The target is a LuxR family transcriptional regulator from Actinomycetes.

Target sequence: METVALGALGERLSAEARSASSGRCAVTIHGGHIHSLRQTLIAVAAGHALDEHENTGEVTLQLIRGRARVVAGSDTVELAEGDYVVIPLQWDSFEALEDTVVLLTAAVRGKPA

Starting binder sequence: SNLGNVTPEDIEEAAARAVEEQDLDSYLYLLAVLRAASESGREELLEMIEYLYYYYLFEFWIFKQVTDDPRAKEVLKEIIEVLREVKRRRQ

Co-folded model of the target and the binder:
């Protein structure tokens, strides 16, 4: 078993996001062709956003550091460090209120046998 | 379409290459293959595109978020749109 220090990795991604013209940086920490689970750590610089997304399966969001606002349909939530939310089939917006790092977990279909 | 006779294997290979290379050329190639396959209406190709929707949509969306190339962002947007449109047609 290998460990990943999400806090330290998130700090490095956040620094990279601040330098990127997109204001975003990501790394997939779990996934691949035999896995039905994808976990991606995403850093979003303050004032930047993630696009709307249509979920093909279950998605959860865990806020590792920072603060963000998420809109999904009629629901609006503000997330702080340590918060966790199950994302509905579609989210409309995600905005980083300060330099923010989130762990996204998505269920995907593996390649058919 | 200028792509001739696309196969399900061509579609899967183009998607895998886009994930491996993560560059504008691989995205453009994938989009061209997806458009040709979608326009053909052939059931086996549409089934493969639906598989890509479930398996790859999340990754292409991630790539769209993090690319600094506005051309790549636009092409990834179009790739995502083709996947979603084919899925809607089939359900």

All structures and binding effects described here are computed predictions, not experimental measurements.

In trial 1, the predicted binding verdict on Q65V is unfavorable, so the starting design remains the current lead. Gln65, on the binder's third helix, rests against target Leu50 and hydrogen-bonds to both the backbone and side chain of target Asp51. Valine has no polar side-chain group to make those bonds and no longer reaches Leu50, which probably explains the setback.

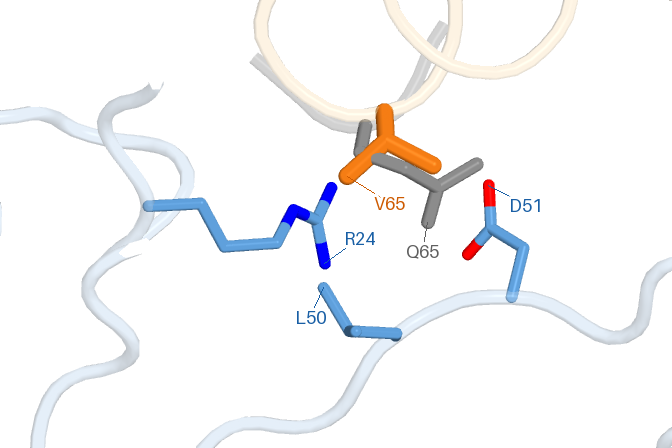
Q65V beside target Arg24, Leu50 and Asp51, with the old side chain gray, the new one orange and target residues blue. Dashes in these pictures mark polar contacts in a single prediction; the description keeps to bonds found in a majority of the models.

For this binder, K64Y/Q65N in trial 2 is predicted to be binding-neutral and is not kept. Binder Lys64 forms a salt bridge with target Asp51, which tyrosine replaces with a hydrogen bond and packing. Asparagine at 65, unlike valine, still touches target Leu50 and bonds to the Asp51 backbone, suggesting that these are the useful contacts.

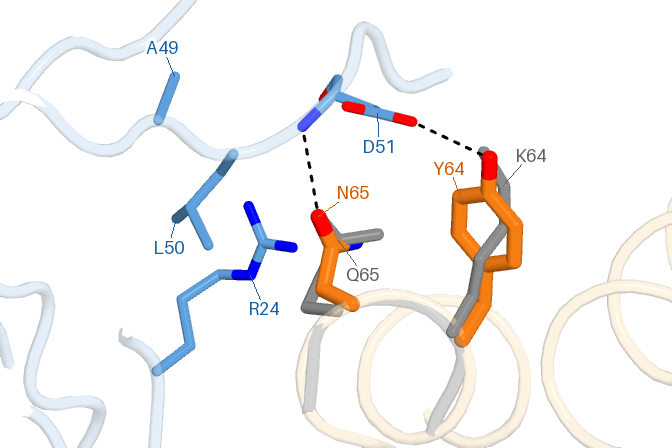
K64Y/Q65N near target Arg24, Leu50 and Asp51.

According to the model, W61H/K64S in trial 3 appears neutral, and the current lead stands. Binder Trp61, on helix 3, nestles among target Leu50, His53, Trp91 and Leu104, whereas the smaller histidine lies against His53 and Glu54. Serine at 64 gives up the salt bridge to target Asp51. New packing by binder Tyr54, Tyr56 and Leu57 may offset these losses.

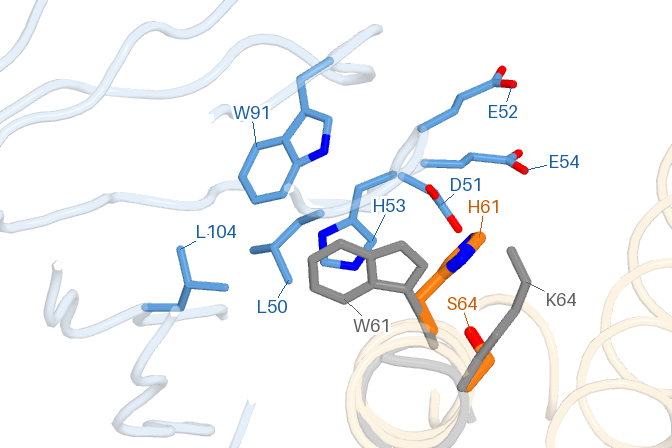
W61H/K64S with target Leu50, Asp51, His53, Glu54, Trp91 and Leu104.

The predicted effect of Y54D/W61Y on binding in trial 4 is negative, and the pair is dropped. Aspartate at binder position 54 turns packing against target Arg109 into a salt bridge. Tyrosine at 61 retains target His53 and Trp91 but loses Leu50 and Leu104. Reduced hydrophobic contact could outweigh the new charge pair, although either substitution may be responsible.

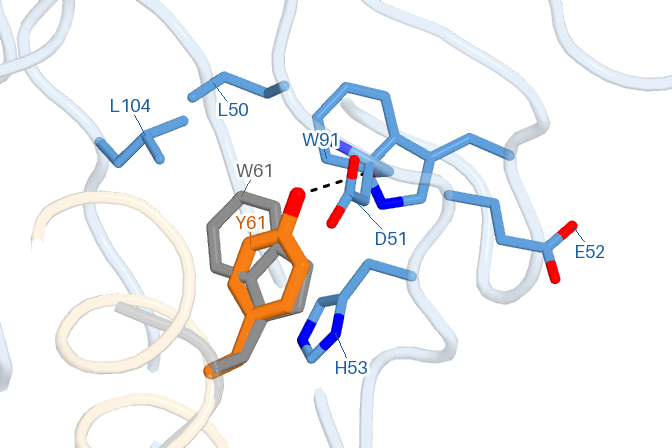
W61Y among target Leu50, Asp51, His53, Trp91 and Leu104.

For Y53W/D68E in trial 5, the computed verdict is neutral, leaving the current lead in place. Tryptophan at binder position 53 covers target Glu54 and Thr56 as tyrosine does, but without the hydrogen bond to Glu54. In the loop after helix 3, glutamate at 68 preserves aspartate's hydrogen bonds to target Ser21 and Ser22. Both replacements seem to do much the same job as the originals.

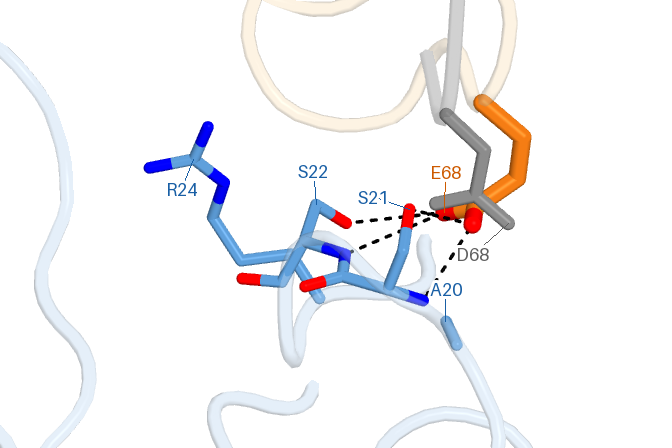
D68E beside target Ala20, Ser21 and Ser22.

In trial 6, K64G/K73R is expected neither to help nor to hinder binding, and is not adopted. Glycine removes the salt bridge from binder position 64 to target Asp51, again hinting that it is dispensable. On helix 4, arginine at 73 leaves a positive charge near target Arg24, so any repulsion there presumably persists.

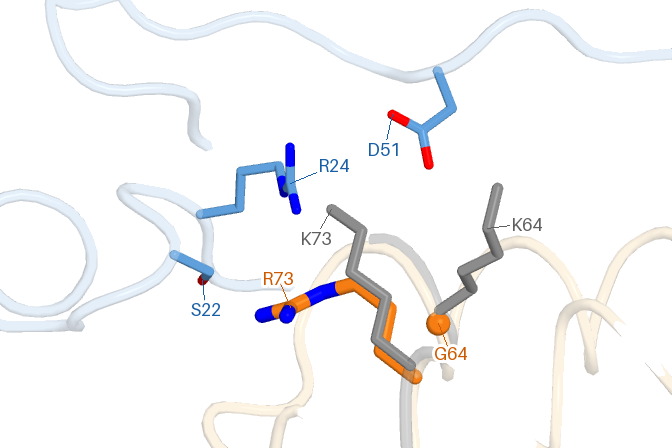
K64G/K73R with target Ser22, Arg24 and Asp51.

By the model's account, Q65D/T67N in trial 7 appears to compromise binding severely and is discarded. Aspartate at binder position 65 keeps the backbone bond to target Asp51 and gains a salt bridge with target Arg24, but brings its negative charge close to that of Asp51. Binder Trp61 also loses contact with target Leu50 and Leu104. Since either residue at 67 only grazes target Ser22, repulsion at 65 is the likelier cause, though it is not tested alone.

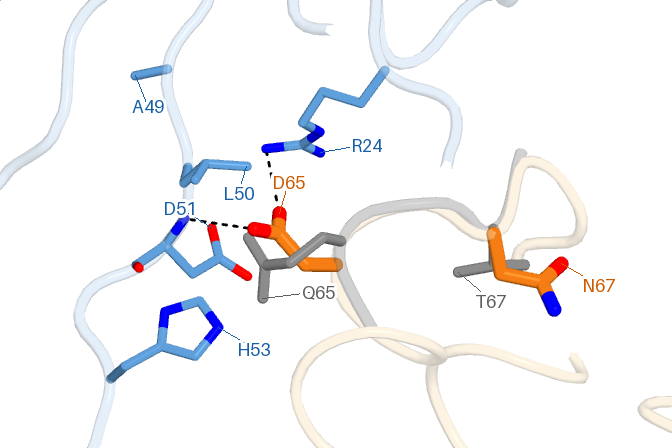
Q65D/T67N near target Arg24, Leu50 and Asp51.

The modelled effect of Y55R/I62V on binding in trial 8 is positive, and this design becomes the current lead. Binder Tyr55, on helix 3, lies against target His33, Arg38, Arg109 and Gly110. Arginine trades that packing for hydrogen bonds spanning the backbones of target His33, His35 and Arg109. Its long, donor-rich side chain plausibly suits these loops despite the nearby positive charge of Arg38. Valine at 62 keeps target Thr40 but loses Ile42, and its share in the outcome is unknown.

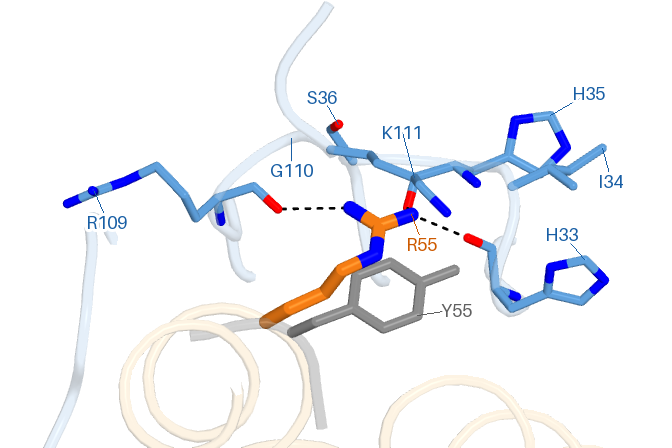
Y55R with target His33, His35 and Arg109.

Looking at A16I/D68N in trial 9, the predicted verdict is favorable, and both substitutions are carried forward. On binder helix 1, isoleucine at 16 touches target His33 as alanine does, but offers more nonpolar surface. Asparagine at 68 maintains the hydrogen bonds to target Ser21 and Ser22 without a charge, which may make shedding water less costly. Binder Arg55 also gains bonds to target Ser36 and Arg38. Any of these changes could contribute.

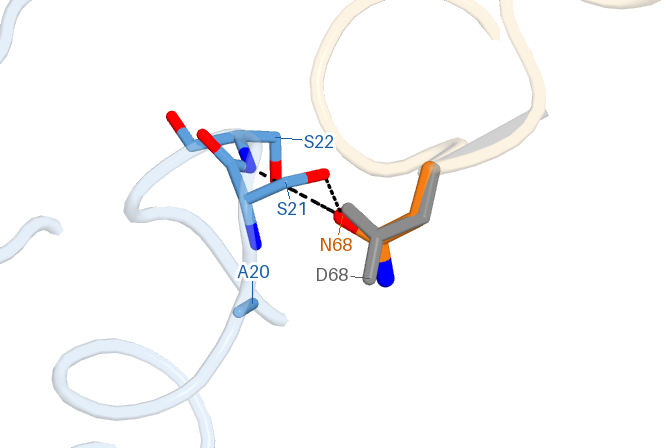
D68N beside target Ala20, Ser21 and Ser22.

For this binder, W61H alone in trial 10 is predicted to hinder binding, so tryptophan stays. Histidine hydrogen-bonds to the backbones of target Glu52 and Glu54 but abandons Leu50, Trp91 and Leu104. Polar contacts seem a poor exchange for that hydrophobic patch here. The neutral result in trial 3, alongside K64S in an earlier design, suggests that the cost depends on context.

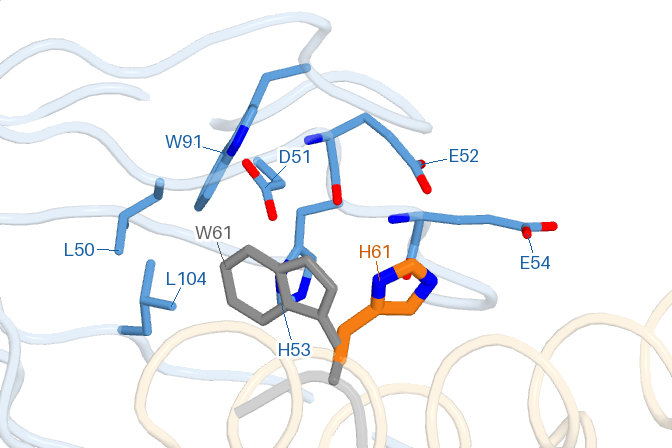
W61H among target Leu50, Glu52, Glu54, Trp91 and Leu104.

In the prediction for trial 11, E59D appears to boost binding and joins the current lead. At this helix 3 position, both acids lie against target Arg38 and form a salt bridge with it. Elsewhere, binder Glu20 gains a hydrogen bond to target His33, and binder Tyr56 packs against the same residue. The shorter side chain may let its neighbors settle closer while preserving the charge pair.

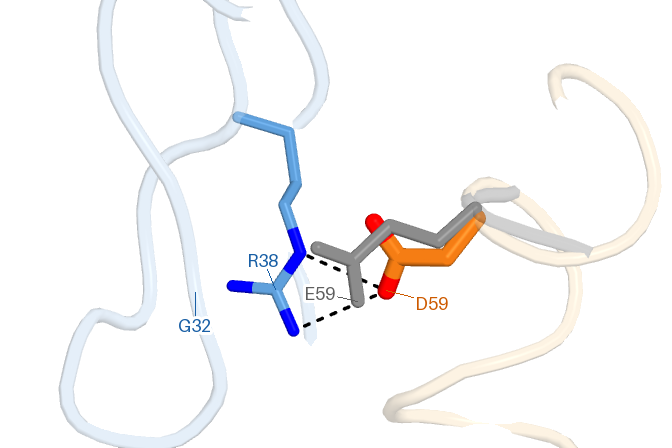
E59D with target Gly32 and Arg38.

The computed effect of W61L/V66W on binding in trial 12 is strongly negative, and neither is kept. Leucine at binder position 61 reaches only target His53 and Glu54. Tryptophan at 66 adds target Ile42 and Leu50 to valine's contacts with Arg24, Cys25 and Ala26, while binder Gln65 loses Leu50 and its backbone bond to Arg24. The pair may underfill one site and crowd the next.

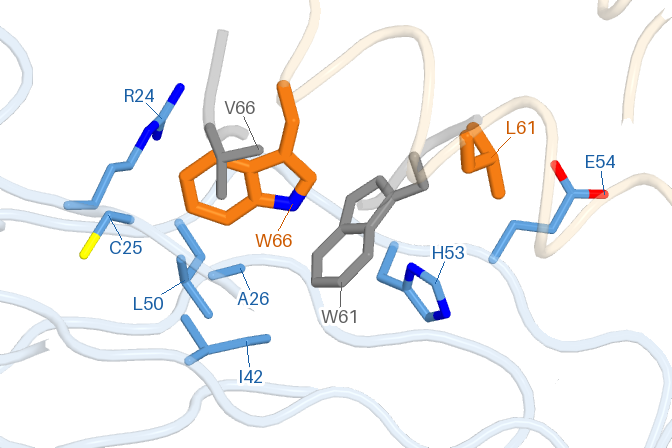
W61L/V66W near target Arg24, Ile42, Leu50, His53 and Glu54.

For Q65N in trial 13, the predicted binding verdict is neutral, and the current lead keeps glutamine. The binder's shorter amide loses the bond to the side chain of target Asp51 but holds on to its backbone and to target Leu50. As in trial 2, the side-chain bond looks optional.

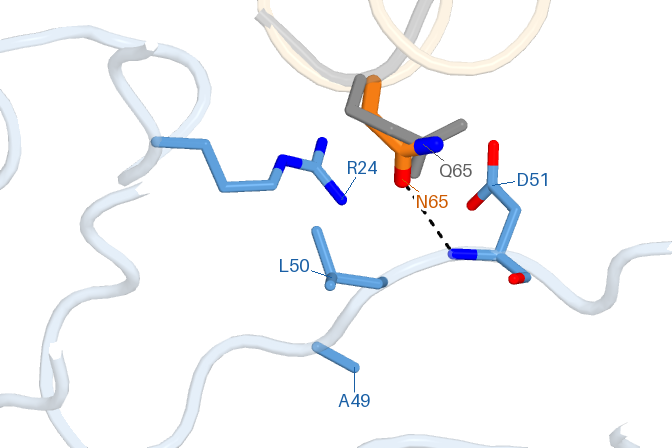
Q65N beside target Arg24, Leu50 and Asp51.

In trial 14, R55E/N68S is expected to hinder binding greatly and is set aside. Glutamate at binder position 55 forms a salt bridge with target Arg38 but forfeits the hydrogen bonds to target His33, His35, Ser36 and Arg109. Serine at 68 loses the bonds to target Ser21 and Ser22. Matching one charge apparently cannot repay the loss of both networks.

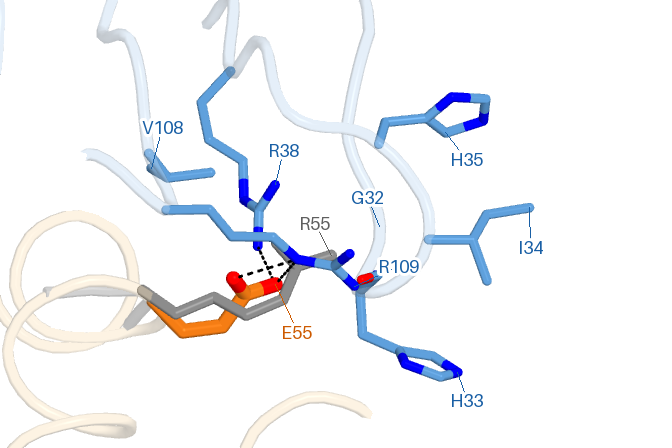
R55E with target His33, His35, Arg38 and Arg109.

According to the model, R55Y/N68D in trial 15 appears to compromise binding, so the current lead is unchanged. Both binder positions revert to their starting residues. Tyrosine regains broad packing and bonds to the backbone of target His33, but lacks arginine's bonds to His35, Ser36 and Arg109. Aspartate still engages target Ser21 and Ser22, though not the Ser21 backbone. This supports binder Arg55 and Asn68 as a pair without separating their contributions.

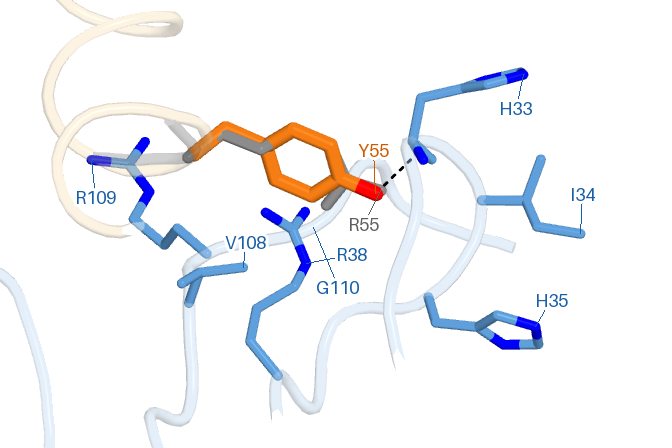
R55Y with target His33, His35, Arg38, Arg109 and Gly110.

The predicted effect of I16F/W61K on binding in trial 16 is strongly negative, and the pair is dropped. Phenylalanine at binder position 16 keeps the contact with target His33. Lysine at 61 lies along target His53 and Glu54, away from Leu50, Trp91 and Leu104. A flexible, charged chain is probably a poor substitute for tryptophan's broad ring, though a cost from phenylalanine cannot be excluded.

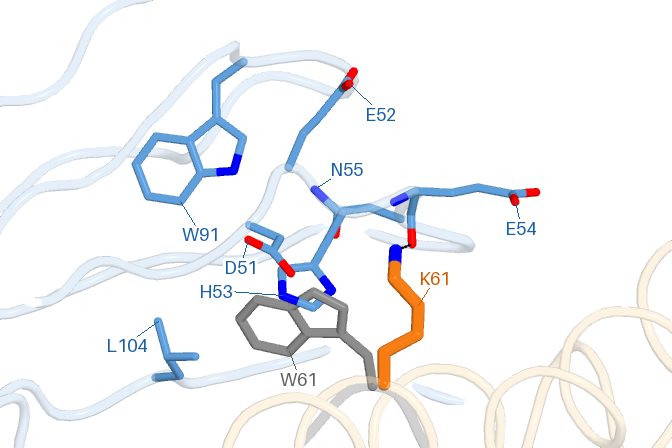
W61K among target His53, Glu54, Trp91 and Leu104.

Looking at R55I/W61I in trial 17, the computed verdict is very unfavorable, and the current lead stands. Isoleucine at binder position 55 touches target Arg109 and Gly110, but its side chain cannot hydrogen-bond to the loops. At 61 it meets only target His53 and Glu54, as leucine does. Hydrophobic character alone seems insufficient to replace these residues.

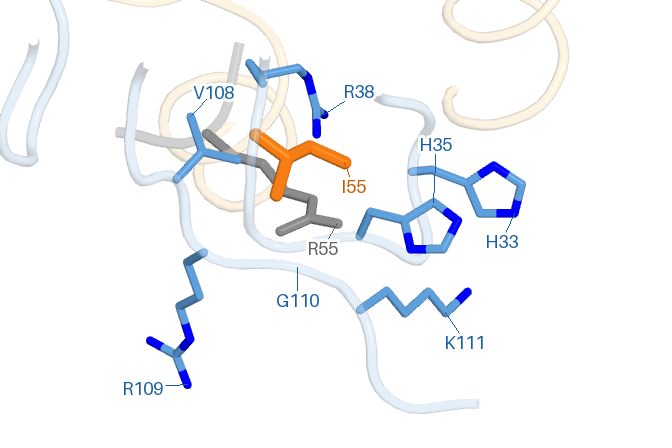
R55I with target His33, His35, Arg109 and Gly110.

The best design overall is the one from trial 11, carrying A16I/Y55R/E59D/I62V/D68N. It is predicted to bind far better than the start, and its interface is modelled with confidence.

Final binder sequence: SNLGNVTPEDIEEAAIRAVEEQDLDSYLYLLAVLRAASESGREELLEMIEYLYYRYLFDFWVFKQVTNDPRAKEVLKEIIEVLREVKRRRQ

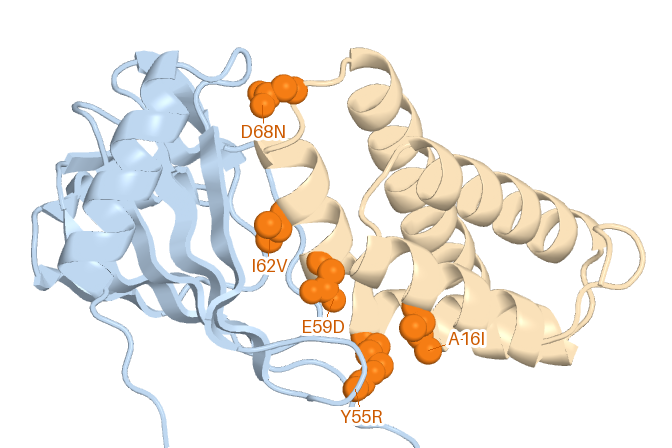
The final complex, with the target pale blue, the binder pale orange and side chains that differ from the start as orange spheres.

The predictions favor a binder whose third helix carries most of the interface. They prefer tryptophan at 61 to span target Leu50, His53, Trp91 and Leu104, an uncharged amide at 65 to bond with the backbone of target Asp51, and aspartate over glutamate at 59 opposite target Arg38. Arginine at 55 and asparagine at 68 are favored together, each hydrogen-bonding to target loops. Binder Ile16, Phe58, Val62 and Val66 supply nonpolar packing, though none is tested alone, while positions 53, 64 and 73 seem tolerant of the substitutions tried.

The same predictions argue against smaller side chains at 61, valine or a negative charge at 65, and giving up the loop hydrogen bonds at 55 and 68. A new salt bridge or extra packing appears to be a poor bargain when it costs these contacts.